# Editing a minibinder against a Sphingomonadaceae outer membrane protein

The target is an outer membrane protein beta-barrel domain-containing protein from Sphingomonadaceae.

Target sequence: MRFLIAVAAGAMLSTPAYAQSFPGARIEANLGWDHLAGKVTYEDSAFPEDNFKLKDNTDGVLYGVTIGYDMKVAERIYLGIEGSADFTDNKKCSEVFGEDRACFKAKRNLAAGVRLGGGLSKSDLVYVGAAYVNGRATISYDDNLDPSNDFSYSDNRDGYRLSAGLEHRVSGNVFTKLEYRYSDYKDYKASAGTESASLGFDRHQVVAGIGARF

Starting binder: DDDVLDRARRLFFAAMREMISRGGPKERPFRKLYSFFQRVFDEAKKKKDDDDLDDVFFFFFAVFFIIV

A model of the two together, with the target as the first chain:
């Protein structure tokens, strides 16, 4: 009788310690680096010698929040859902006609998705994730001499995100994370006659965060 | 707004012409895109769909910033 009770208690104590560190609801505050890349492809089927591709990128700081919920689904294996909202100062500007200024600005980026994590220790979790993203960007023009010529256009673009990262519990229900994100957005496309062009965006981000579990 | 869109159109193509006039290794891509975007814009304007025109302009300006 006493031996069976002690074994059951020992088994319960040895297993829950890792599980209790990672499941449940979480909220995170995040800060990181946003690398936004664009690629233009132009093709003319009538004159293929005129085909070309051009690339450029721009960098900025990002900040945001994440909420999520994780469940233990097997020994040291956790499955969860999450949503995030990020903002960035990432932009590229050019001066035109002397003192006028035109800018491409990245705006908010929303994501919703899942993640799969593995416990490495009682304090450390590695994970991979996949998400739907929706990114917003704005084109603006500022006429230095005549502000009545100012304008802006904004657009939202759907995409997907793949991520990988690690969490480290620092105290109680508080943890830190380091996360890499790759996002790819649906291409813009246009055609006229035998000509076509496309524009694609992708992002590489490195994010550090602090969060709490409930 | 049609007035804002028409000003943006004139400005975009004026900026493209300025970049073409500077020359350099990107002059030929600018020339090809200039005439292509003009044709794309003209086709979208015939439809008179403001959503299509906004997408077209965002595309044009975003391409501009990649090649500048």

Nothing here is measured; every structure and effect is a computed prediction.

## Step 1

Would F to R at position 36 of the binder tighten or loosen its grip on the target? Loosen it greatly, by prediction. In helix 2, F36 lies against the target's Y42, A190, S191, A192 and E195 through A197. With arginine, no reliable bound structure emerges, suggesting that a flexible, charged chain cannot replace the ring. The parent sequence, our best design so far, stays unchanged.

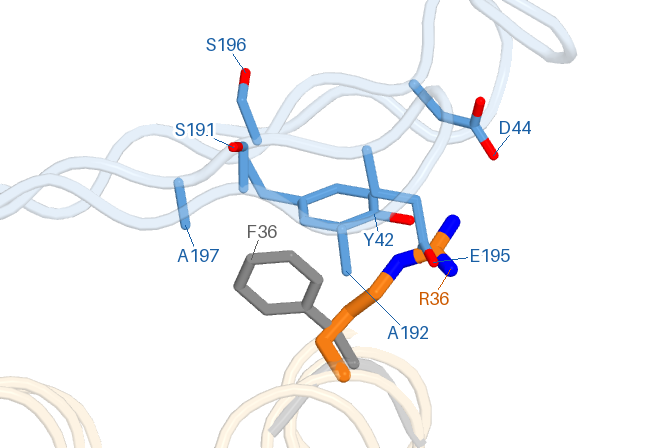
F to R at position 36, overlaid on the parent's pose near Y42, A192 and E195, with the old side chain gray, the new orange and target residues blue. In every panel, a dashed line is a polar contact in that particular model; only those that persist from model to model count as bonds in the text.

## Step 2

What consequence do R to K at position 39 and I to V at position 66 have together? Predicted binding becomes stronger. Lysine preserves arginine's salt bridge to the target's E195. In helix 3, the smaller valine still meets the target's G38, V40 and K55 but gives up L54, D56 and L199. The contacts offer no clear reason for the gain, and neither edit can take sole credit. Both enter the parent sequence.

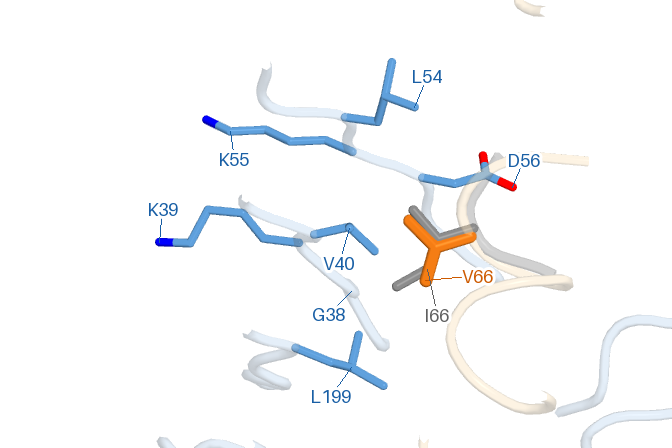
I to V at position 66, beside target residues G38, V40, L54 and K55.

## Step 3

True or false: A to F at position 62 would boost affinity. False; predicted affinity falls sharply. Both side chains touch the target's F104, but with the ring present, binder F65 loses its backbone hydrogen bond to target K92, and binder V66 leaves target G38. The extra bulk probably pushes the end of helix 3 out of place. Alanine stays.

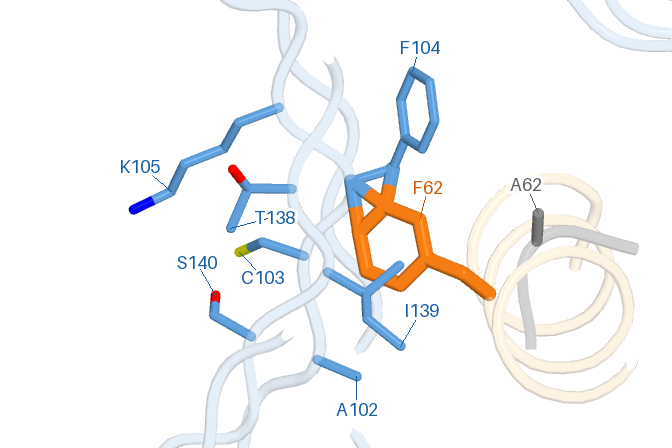
A to F at position 62, near target residues A102, F104 and I139.

## Step 4

Is L to I at position 11 deleterious to binding? No; it is predicted to be advantageous. Either residue, in helix 1, rests against the target's Y141 and F151. Isoleucine branches nearer the backbone and may fit those rings better, though the unchanged contacts cannot show this. The edit is carried forward.

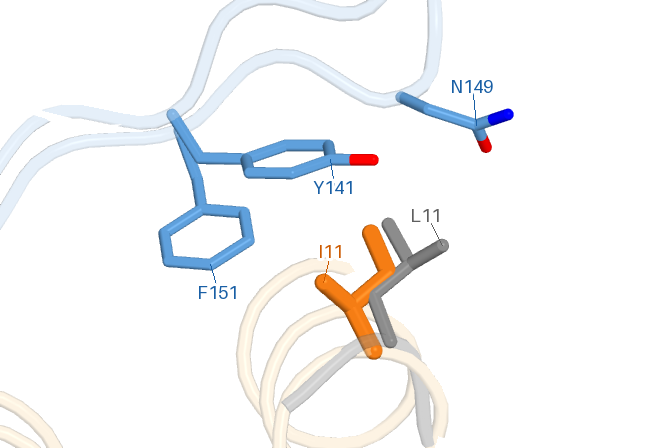
L to I at position 11, with target residues Y141 and F151.

## Step 5

Would L to Q at position 33, together with F to N at position 36, tighten or loosen the grip? Loosen it severely, according to the prediction. The parent's L33 contacts target F52, while its F36 covers the patch around target Y42. With polar amides at both positions, the binder finds no dependable placement. Lost hydrophobic packing is the likely cause, though the edits' shares cannot be separated. Neither is kept.

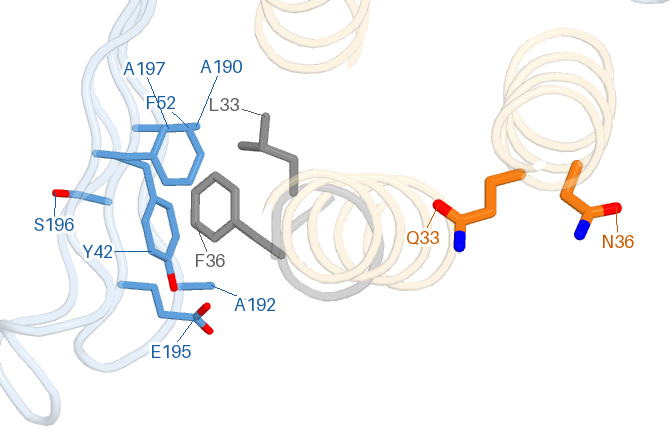
L to Q at position 33 and F to N at position 36, overlaid on the parent's pose near target Y42, F52 and A190.

## Step 6

What follows from combining A to L at position 8 with R to W at position 22, both in helix 1? Computed binding becomes much weaker. Alanine sits against the target's F151 and Y153, whereas leucine reaches only F151. Arginine grazes target E95, but tryptophan finds no lasting partner. Binder R7 also loses touch with target N149. Crowding may shift the helix, but either edit could be responsible, and both are dropped.

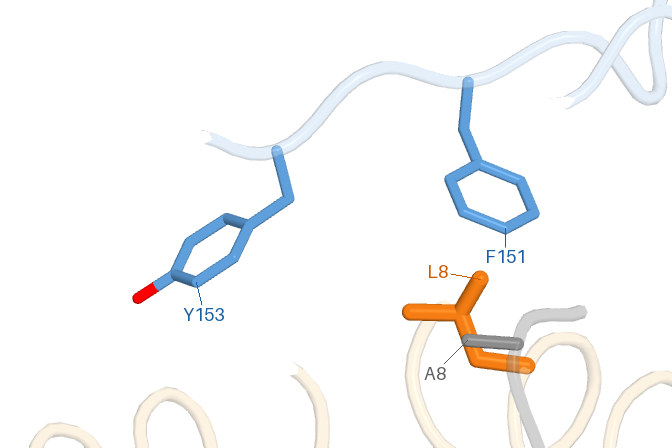
A to L at position 8, facing target residues F151 and Y153.

## Step 7

True or false: A to F at position 8 would raise affinity. False; modelled affinity goes down. The new ring meets the target's F151 and Y153, as alanine does, but binder F57 loses its hold on Y153. Together with step 6, this suggests little spare room beside those target rings. The parent sequence keeps alanine.

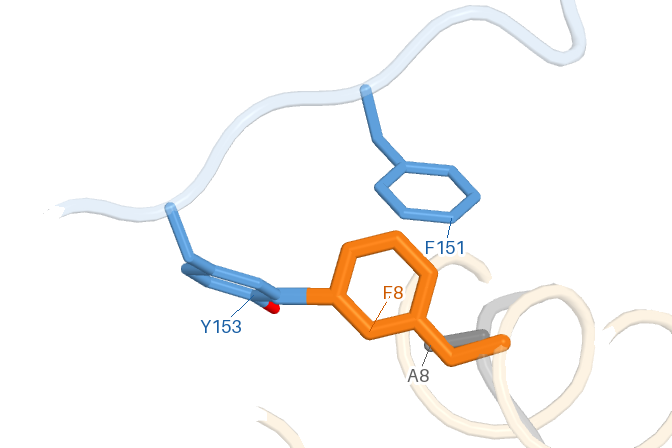
A to F at position 8, next to target residues F151 and Y153.

## Step 8

Is F to Q at position 58 deleterious? Yes, the predicted damage is large. In helix 3, F58 spreads across the target's A137 through I139, Y153 through D155, and Y188. Glutamine retains only Y188, and binder F65 loses its hydrogen bond to target K92. A slimmer, polar side chain apparently cannot anchor the helix on this broad surface. The edit is discarded.

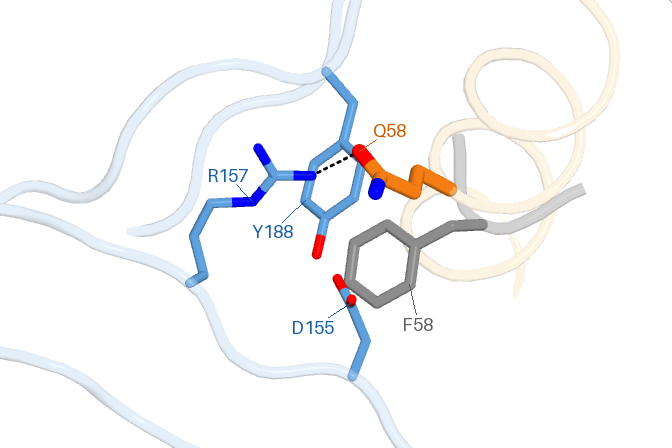
F to Q at position 58, with the old binder overlaid on the new pose near target D155, R157 and Y188.

## Step 9

Would V to A at position 4, paired with K to D at position 32, tighten or loosen the grip? Likely neither; the prediction hardly moves. Position 4 only brushes the target, before and after. At position 32, aspartate still touches target Y42, but a salt bridge with target D50 gives way to like charges close together. That bridge therefore seems dispensable, unless the other edit compensates. The parent sequence stands.

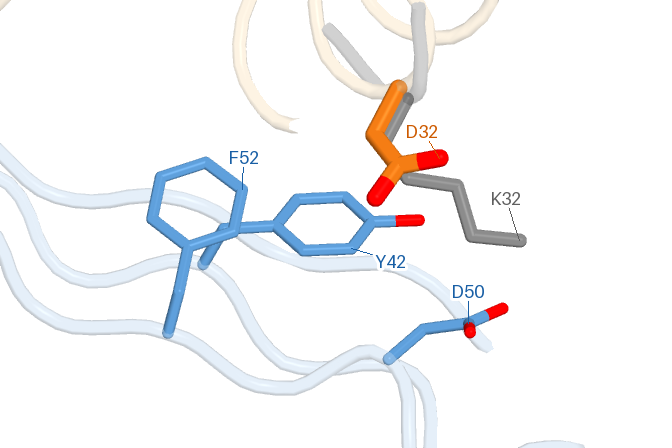
K to D at position 32, among target residues Y42, D50 and F52.

## Step 10

What does F to W at position 36 do to binding? It weakens it, in the model. Tryptophan keeps the target's Y42, A190 and E195 through A197 but loses S191 and A192. It does better than the charged and polar replacements, so an aromatic ring seems to help, while phenylalanine's shape probably fits best. F36 remains.

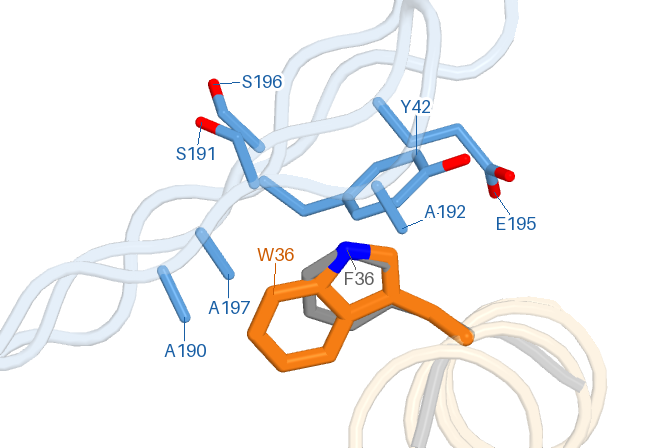
F to W at position 36, with target residues Y42, S191, A192 and A197.

## Step 11

True or false: V to L at position 4 would improve affinity. False; predicted affinity stays about level. Valine scarcely reaches the target's F151 and Y153, while the longer leucine settles against both. Added contact at this apparently peripheral spot brings no clear benefit, so valine is retained.

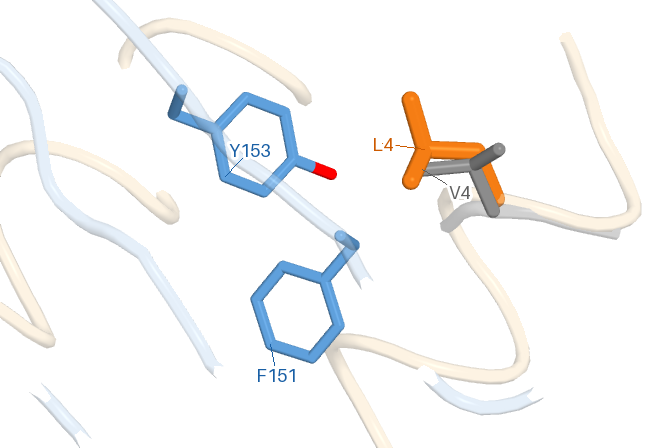
V to L at position 4, near target residues F151 and Y153.

## Step 12

Is F to R at position 58 harmful to binding? Yes, by prediction, though less so than glutamine. Arginine keeps the target's D155 and Y188 and forms a salt bridge with D155, but abandons the rest of the ring's footprint, including I139 and Y153. Elsewhere, binder K26 pairs with target D56. These charge pairs may partly offset the lost packing, but phenylalanine stays.

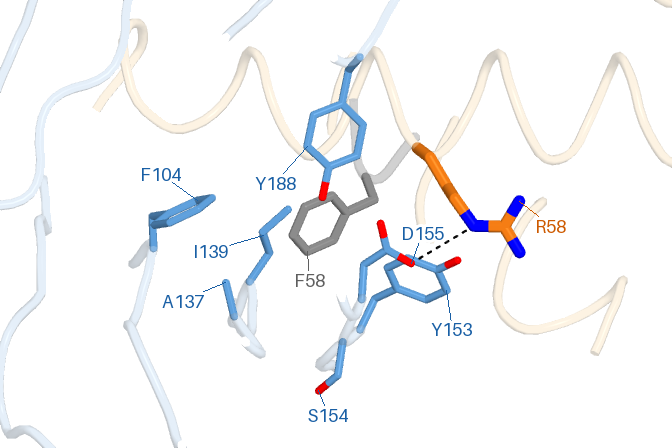
F to R at position 58, with target residues I139, Y153, D155 and Y188.

## Step 13

Would F to I at position 59 tighten or loosen the grip? Loosen it considerably, the model says. This helix 3 ring lies on the target's Y188, A190, A197 and L199. Isoleucine keeps those neighbours and adds K189 and S198, so its own contacts do not explain the drop. Binder P29 and V40 lose contact with target L54 and A190, respectively, perhaps reflecting a wider shift. The edit is rejected.

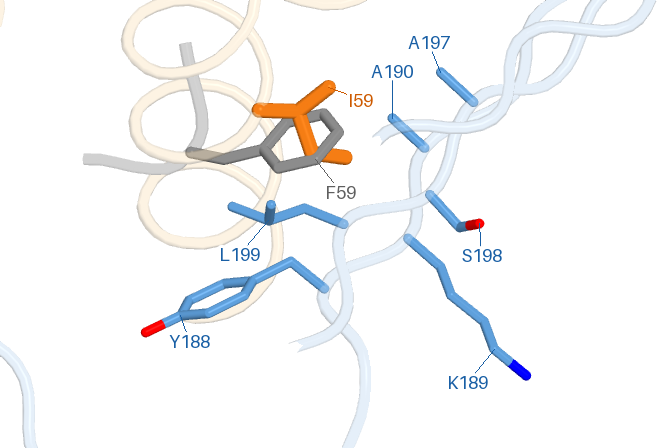
F to I at position 59, against target residues Y188, A190, A197 and L199.

## Step 14

What consequence does K to L at position 32 have? Binding is expected to strengthen. Leucine gives up the salt bridge to target D50 but still touches D50 and Y42, and now reaches F52. A hydrophobic side chain plausibly suits these target rings, and step 9 already hints that the charge matters little. Farther away, binder F12 gains target I139 and F151, while binder I11 and F61 lose F151. Leucine joins the parent sequence.

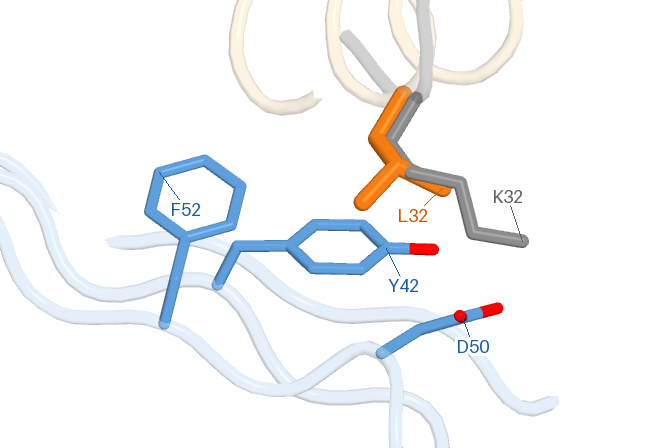
K to L at position 32, beside target residues Y42, D50 and F52.

## Step 15

True or false: D to E at position 54, combined with F to L at position 57, would boost affinity. False; computed affinity is about the same. At position 54, a backbone hydrogen bond with target Y153 becomes simple packing, and leucine at 57 loses the ring's contact with Y153. In helix 1, binder I11 regains target F151 as binder F12 leaves it, so gains and losses may cancel. Neither edit is adopted.

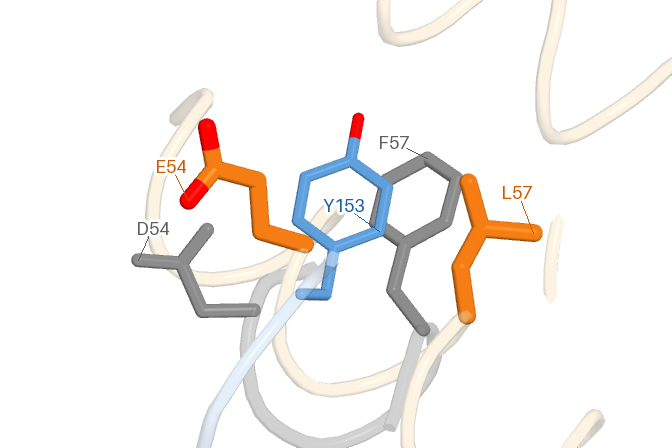
D to E at position 54 and F to L at position 57, beside target Y153.

## What the predictions favor

The best design comes from step 14 and is predicted to bind far better than the start. It carries L to I at position 11, K to L at position 32, R to K at position 39 and I to V at position 66.

Final binder: DDDVLDRARRIFFAAMREMISRGGPKERPFRLLYSFFQKVFDEAKKKKDDDDLDDVFFFFFAVFFVIV

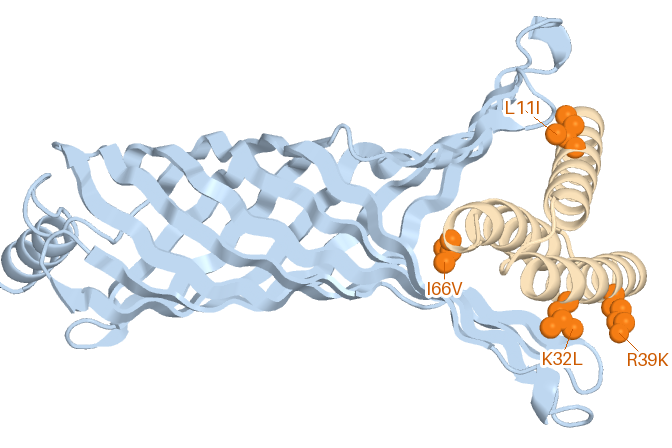
The final complex, with the target pale blue, the binder pale orange and side chains that differ from the start as orange spheres.

The predictions favor a largely hydrophobic interface carried by binder phenylalanines: F36 by the target's Y42 and A192, F58 across its I139 and Y153, and F59 on its Y188 and L199. They prefer isoleucine at binder position 11 and leucine at 32, both beside target aromatic rings. Lysine at 39, pairing with target E195, and valine at 66 are supported only as a pair. Positions 4, 54 and 57 appear tolerant of the modest edits tried.

They argue against bulk at binder positions 8 and 62, where alanine does best, and against polar or charged replacements at 36 and 58. Even hydrophobic substitutes, tryptophan at 36 and isoleucine at 59, lower predicted affinity, so shape seems to matter as well as chemistry.